Side-chain swaps in a minibinder against CutA

The target is the divalent-cation tolerance protein CutA from Escherichia coli.

Target sequence: MLDEKSSNTASVVVLCTAPDEATAQDLAAKVLAEKLAACATLIPGATSLYYWEGKLEQEYEVQMILKTTVSHQQALLECLKSHHPYQTPELLVLPVTHGDTDYLSWLNASLR

Starting binder: SEEERKKEAAREIMRAFEAAFRRLRSLARTERKAELIDDIFLNTYESFETVVGKGRKYKVKWFERVYQRAVAAIEEVLQ

Predicted structure:
Amino acid sequence: MLDEKSSNTASVVVLCTAPDEATAQDLAAKVLAEKLAACATLIPGATSLYYWEGKLEQEYEVQMILKTTVSHQQALLECLKSHHPYQTPELLVLPVTHGDTDYLSWLNASLR
Amino acid sequence: SEEERKKEAAREIMRAFEAAFRRLRSLARTERKAELIDDIFLNTYESFETVVGKGRKYKVKWFERVYQRAVAAIEEVLQ
């Protein structure tokens, strides 16, 4: 038997990085207005470290944390990608395994 | 190359935005309107500079959309 609770109304967190705070705010405003996310938390001052062509690169970015549901996640990812300045932005989905019942109810009620 | 053409297209949009800003800014009749327009320009232009300065591949269409939105916002302040 498939678990209906885990497939339809399950909450997810989406991680997306933006090049600056203005871009993060624009992206957040768009997805909130379209009710594709219930909440967007913007954390400026992130430092991304990675190797590119053998060199350690350092980039300053804004970490976005967006809350939505499994049923809305595809539309949220598509909206973020299409409005993002990068061709291949960071877009990662993490499942919410547990959460406060009242908070999760609010989250689901905030979506279209 | 396609990458060089995209970079030049983004830079052309940035130059056009700067020119549009100078023209629209000259129409501000109050200090409050002038400050709002300056804030829109600086916030937008800094985002353009940030995106073109990153090592990531970016979309020219993003510059076009942000340019149009910023100009519309400035025009709204002037109303």

Every structure and binding outcome here comes from prediction, and nothing was measured.

Trial 1. Lys57Pro + Lys59Pro, in the binder's loop between helices 2 and 3, is predicted to destabilize the complex severely. In the starting design, Lys57 pairs its backbone with that of target Gln87. Binder Lys59 does the same with target Pro85, while its side chain hydrogen-bonds to the backbone of target Lys81, Ser82 and His84. Proline has neither a backbone NH nor a charged tip, which may matter here, but the variant cannot be placed reliably enough to tell. The starting binder remains the working design.

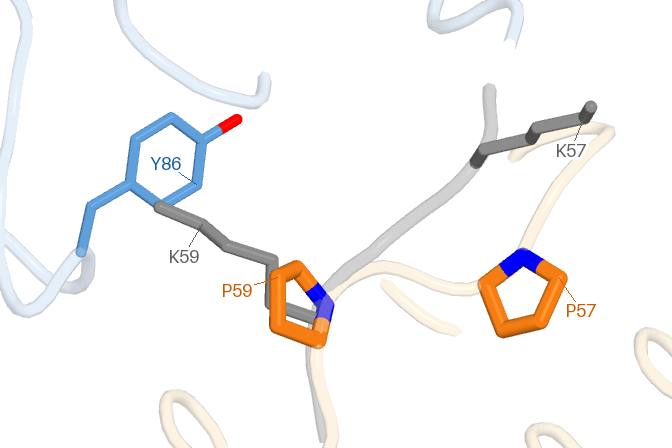
Lys57Pro + Lys59Pro near target Tyr86, with the old binder laid onto the new pose, old side chains gray, new ones orange and target residues blue. Only one of the repeated predictions is pictured each time, with dashes for its possible hydrogen bonds; the discussion ignores those that don't recur across predictions.

Trial 2. With Ala16Glu + Lys54Ala + Lys57Pro, the modelled interface improves. Binder position 16, in helix 1, has no lasting target contact either way. In helix 2, Ala54 gives up lysine's contacts with target Pro19, Glu59 and Tyr60 and rests against Tyr86. Binder Pro57 keeps the backbone bond to target Gln87 and adds packing against Trp52. Nearby, binder Gly55 gains a hydrogen bond to target Glu59 and binder Arg56 a salt bridge to target Glu61, although the bond from binder Lys59 to target Ser82 goes. Proline may steady the loop, but no swap is isolated. Its acceptance here points to Lys59Pro as the likelier problem in trial 1. All three swaps enter the working design.

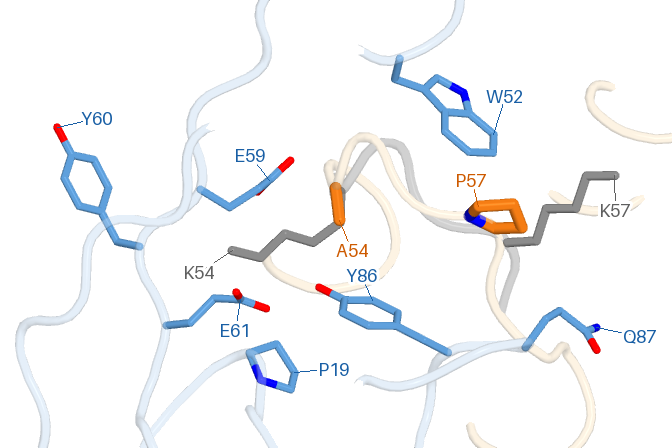
Lys54Ala + Lys57Pro among target Pro19, Trp52, Glu59, Tyr86 and Gln87.

Trial 3. Glu16Ala + Ser47Arg + Ala54Ser leaves predicted affinity about level. In binder helix 2, Ser47 hydrogen-bonds to target Asp20; the longer arginine instead reaches target Ala22 and Thr23 and forms a salt bridge with Asp26. Binder Ser54 still lies against target Tyr86, and target Glu59 trades its bond to binder Gly55 for a salt bridge with Arg56. Since binder Arg69 already pairs with target Asp26, a second positive charge there may add little. The working design is unchanged.

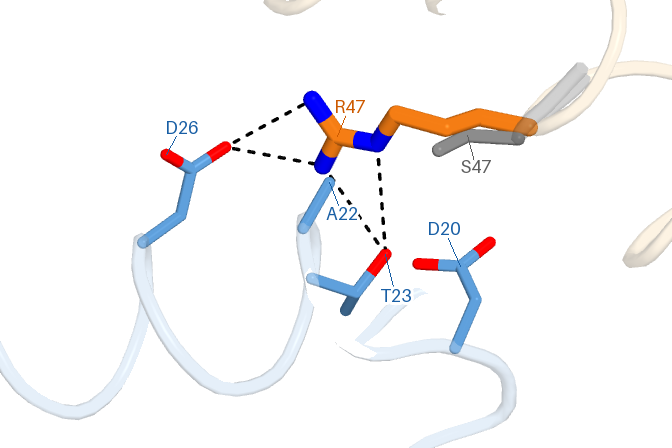
Ser47Arg beside target Asp20, Ala22, Thr23 and Asp26.

Trial 4. Ala54Arg + Pro57Lys + Trp62Tyr makes the design much less likely to bind, by the model, and is set aside. No dependable pose emerges, so only the old contacts offer clues. Binder Pro57 had touched target Trp52, and binder Trp62, in helix 3, had covered target His84 and Pro85. Tyrosine's smaller ring may cover that patch less well, though the other swaps could share the blame.

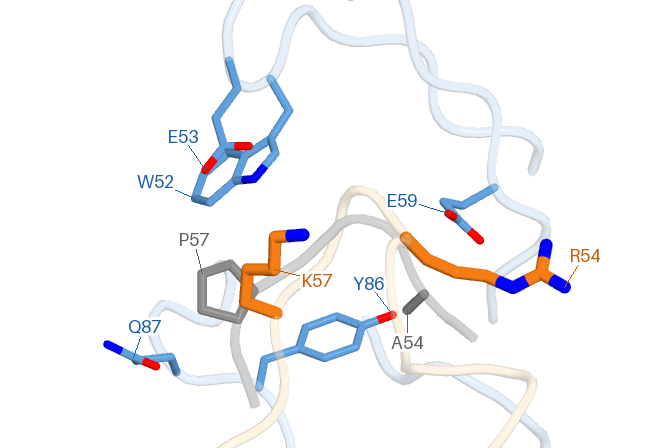
Ala54Arg + Pro57Lys with target Trp52, Glu53, Glu59, Tyr86 and Gln87.

Trial 5. After Thr50Phe + Pro57Met + Lys59Leu, predicted affinity falls sharply, and the binder's placement becomes uncertain. Phenylalanine may be too bulky where binder Thr50, in helix 2, meets target Pro19. Methionine removes proline's constraint on the loop, and leucine cannot make lysine's side-chain hydrogen bonds. Any of these could contribute, and none is kept.

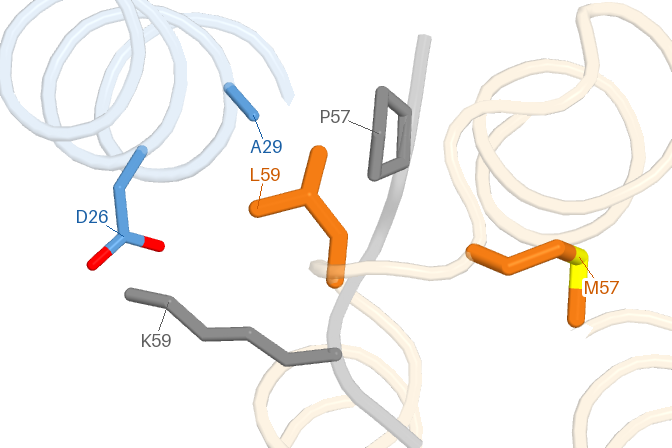
Pro57Met + Lys59Leu near target Asp26 and Ala29, with the old binder overlaid on the new pose.

Trial 6. Ala54Arg + Gly55His + Arg65His produces essentially no change in the modelled interaction. Binder Arg54 forms salt bridges with target Glu59 and Glu61 and hydrogen bonds to Pro19, Tyr60 and Tyr86, while binder His55 reaches target Trp52 and Glu57. Against that, binder Arg56 loses its bridge to target Glu61, and His65, in binder helix 3, lacks arginine's hold on target Ser82 and His83. Gains and losses may cancel, with neighboring arginines competing for the same acid. The working design stands.

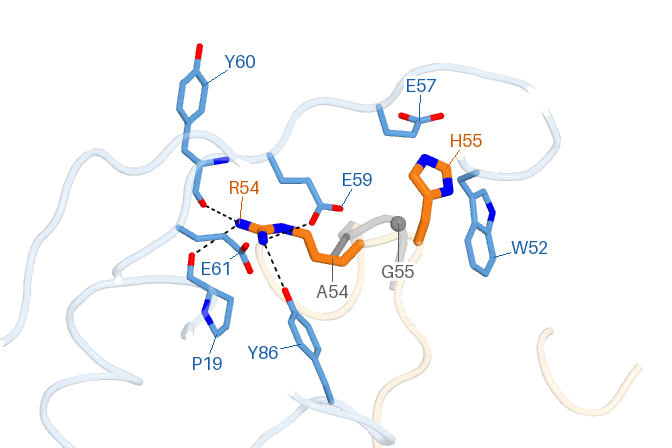
Ala54Arg + Gly55His among target Pro19, Trp52, Glu57, Glu59, Glu61 and Tyr86.

Trial 7. Ala54Ser + Tyr58Phe + Gln68Arg is predicted to stabilize the complex slightly. Binder Ser54 sits against target Tyr86 as alanine did, either ring at loop position 58 only grazes the target, and position 68 in helix 3 makes no persistent contact. Binder Gly55 even loses its bond to target Glu59, so the contacts do not explain the small gain. This variant becomes the working design.

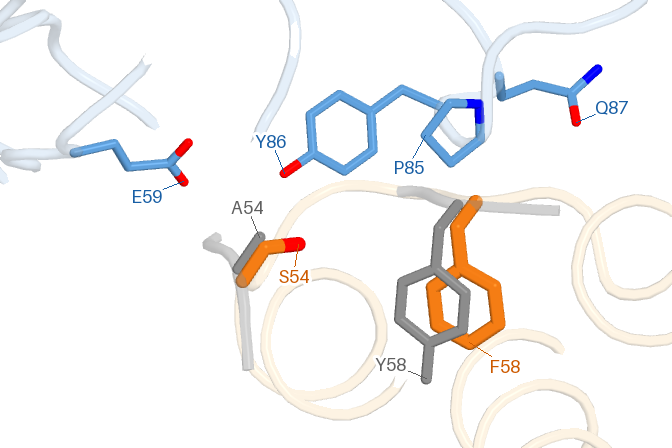
Ala54Ser + Tyr58Phe beside target Glu59, Pro85, Tyr86 and Gln87.

Trial 8. With Lys6His + Ser54Arg + Phe58Asn, the modelled interaction gets far weaker, and no trustworthy pose remains. Binder Lys6, in helix 1, and Phe58 had only brushed the target, and Arg54 was tolerated in trial 6, so direct contacts give little explanation. Perhaps an aromatic ring at 58 supports the binder's own loop in a way that asparagine cannot. The swaps are dropped.

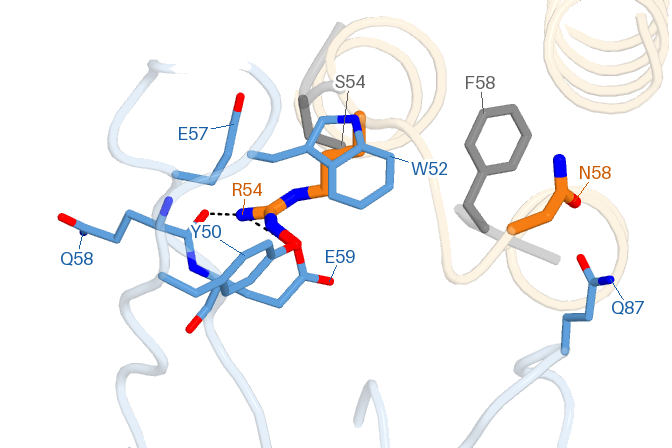
Ser54Arg + Phe58Asn near target Tyr50, Trp52, Glu59 and Gln87, with the old binder superimposed on the new pose.

Trial 9. Under Arg56Leu + Arg65Tyr + Arg69His, the modelled interface deteriorates badly. In the working design, loop residue Arg56 bridges target Glu59 and Glu61 and bonds to the backbone of Thr88. From binder helix 3, Arg65 bonds to target Ser82 and Arg69 pairs with target Asp26. The new contacts cannot be read with confidence, but removing these arginines together plausibly costs the attraction to both acidic patches. All three arginines stay.

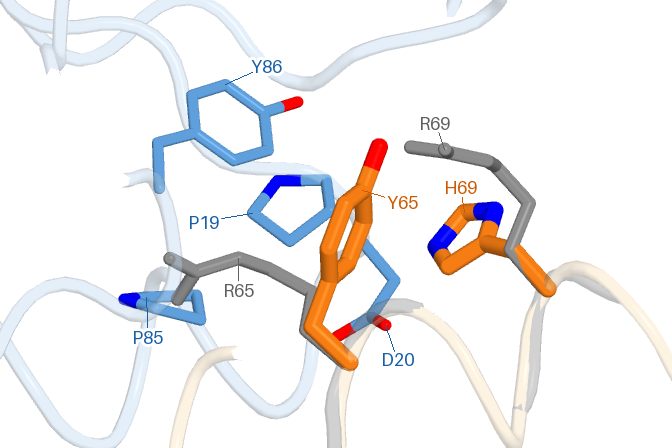
Arg65Tyr + Arg69His near target Pro19, Asp20, Pro85 and Tyr86, with the old binder laid onto the new pose.

Trial 10. Glu16Lys + Ser47Arg + Lys59Asn lowers predicted affinity and is not carried forward. Binder position 16 still has no stable contact, and Arg47 bridges target Asp20 and Asp26. Binder Asn59 hydrogen-bonds to the backbone of target Ser82 and His84, but loses lysine's bond to Lys81 and its packing along Tyr86 and Gln87. A target helix ends here, and the exposed carbonyls at a helix's C-terminal end generally favor a positive charge. A short, neutral amide may be a poor substitute.

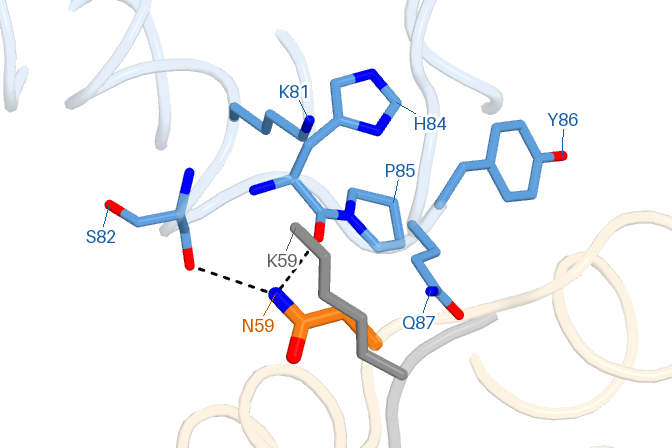
Lys59Asn with target Lys81, Ser82 and His84 through Gln87.

Trial 11. Ser54Gly + Lys59Leu + Arg69Glu is predicted to destabilize the complex. Binder Gly54 has no side chain to rest on target Tyr86. Binder Leu59 preserves the backbone bond to target Pro85 and the packing against Tyr86 and Gln87, but cannot bond to the helix end. Binder Glu69 gives up the bridge to target Asp26 and only skims Lys30. Each swap removes something, so the cost cannot be assigned to one. The working design stays as it is.

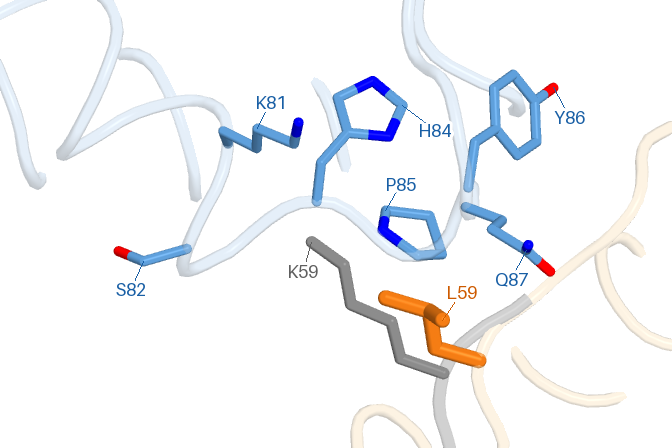
Lys59Leu beside target Lys81, His84, Pro85, Tyr86 and Gln87.

Trial 12. With Ser47His + Pro57His + Lys59Met, predicted affinity falls steeply. Binder His47 hydrogen-bonds to target Asp20 and Thr23, but binder His57 loses the packing against target Trp52, and methionine loses the bonds to target Lys81 and His84. Binder Trp62 and Arg65 also let go of target His84 and Ser82, and binder Arg56 of target Glu61. This suggests a disturbance spreading beyond the swapped residues, and the variant is discarded.

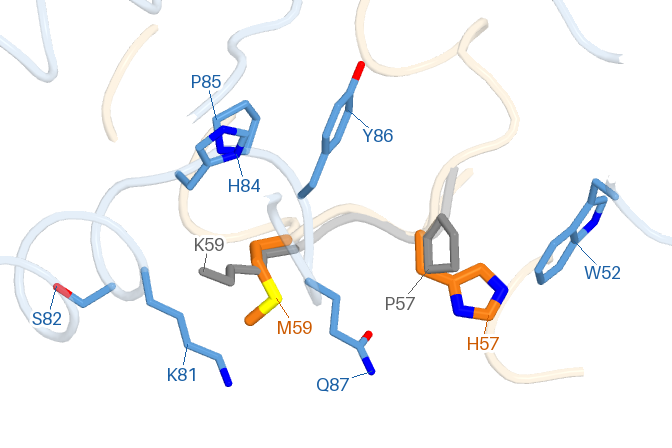
Pro57His + Lys59Met among target Trp52, Lys81, His84, Pro85 and Gln87.

Trial 13. Ser54Ile + Lys59His + Arg69Asn is less likely to bind, by the model, than the working design, which is retained. Binder Ile54 lies against target Glu59 and Tyr86. Binder His59 bonds to the backbone of target Tyr86 instead of Lys81 and His84, and binder Asn69 leaves target Asp26 unpaired. The bridge from binder Arg56 to target Glu61 also disappears. Extra packing apparently does not repay the lost charged contacts.

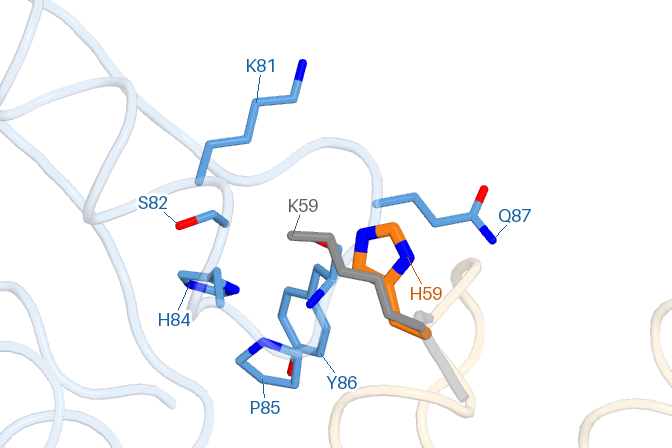
Lys59His with target Lys81, Ser82, His84, Pro85 and Tyr86.

Trial 14. Arg56Val + Pro57Tyr + Lys59Asn weakens the modelled interaction. Binder Val56 still touches target Tyr86 but cannot pair with Glu59 or Glu61. Binder Tyr57 maintains the contacts with target Trp52 and Gln87, while binder Asn59 again misses target Lys81. Removing two positive charges from the loop seems a likelier cause than the tyrosine. None of these swaps is adopted.

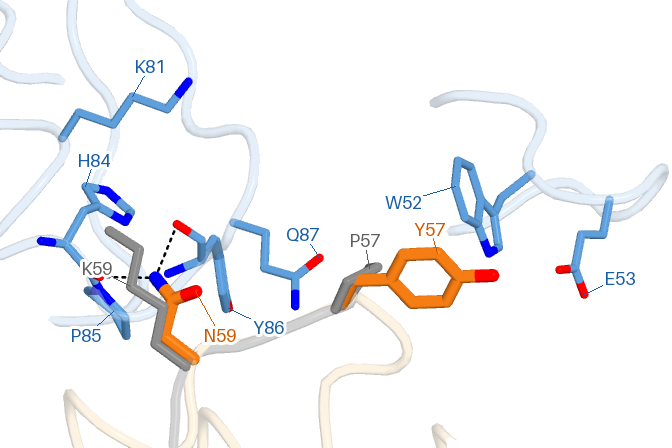
Pro57Tyr + Lys59Asn near target Trp52, Lys81, His84, Tyr86 and Gln87.

Trial 15. With Ser47Arg + Arg69Glu, predicted affinity rises. Binder Arg47 gives up serine's bond to target Asp20, lies along Ala22 and Thr23, hydrogen-bonds to Thr23 and takes over the salt bridge to Asp26. Binder Glu69 pairs with target Lys30, despite sitting near the like charge of Asp26. Each swap has appeared without the other in variants that brought no gain, which suggests that they cooperate, although those variants carried other changes too. Both join the working design.

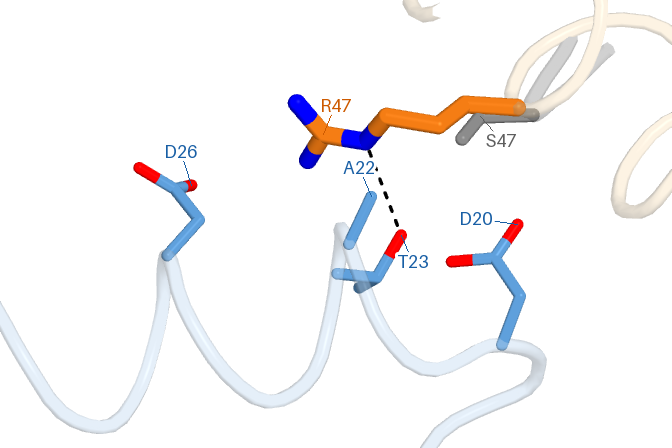
Ser47Arg with target Asp20, Ala22, Thr23 and Asp26.

The best design overall is that of trial 15, which is far more likely to bind, by the model, than the start and has a confidently predicted interface. It carries Ala16Glu + Ser47Arg + Lys54Ser + Lys57Pro + Tyr58Phe + Gln68Arg + Arg69Glu.

Final binder: SEEERKKEAAREIMREFEAAFRRLRSLARTERKAELIDDIFLNTYERFETVVGSGRPFKVKWFERVYREAVAAIEEVLQ

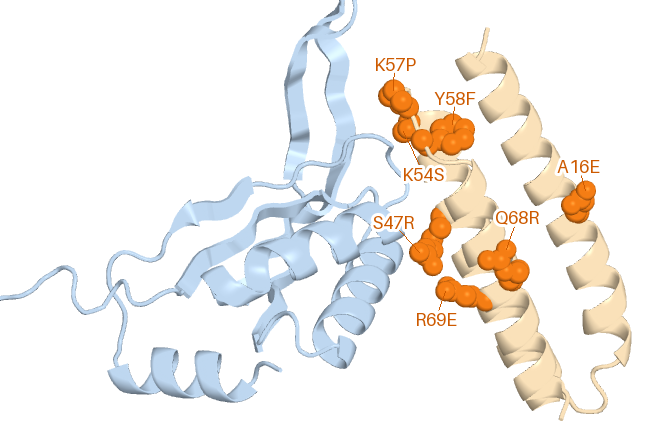
The final complex, with the target pale blue, the binder pale orange and side chains that differ from the start as orange spheres.

The predictions favor a binder loop that pairs its backbone with target Pro85 and Gln87 and carries two long, positive side chains: Lys59 for the carbonyls at the target's helix end, and Arg56 for target Glu59 and Glu61. Proline suits binder position 57, a small residue suffices at 54, and an aromatic ring may help at 58. Around this loop, binder Thr50, Val51 and Trp62 cover target Pro19, Pro85 and His84, and binder Arg65 adds a hydrogen bond to the target's backbone. Facing target Asp26 and Lys30, the model prefers the complementary pair Arg47 and Glu69.

The predictions argue most consistently against replacing binder Lys59: every variant that does so fares worse, though always alongside other swaps. They also disfavor stripping several interface arginines at once and, more tentatively, shrinking Trp62 or enlarging Thr50. Added contacts appear to bring little when existing charged ones are lost in exchange.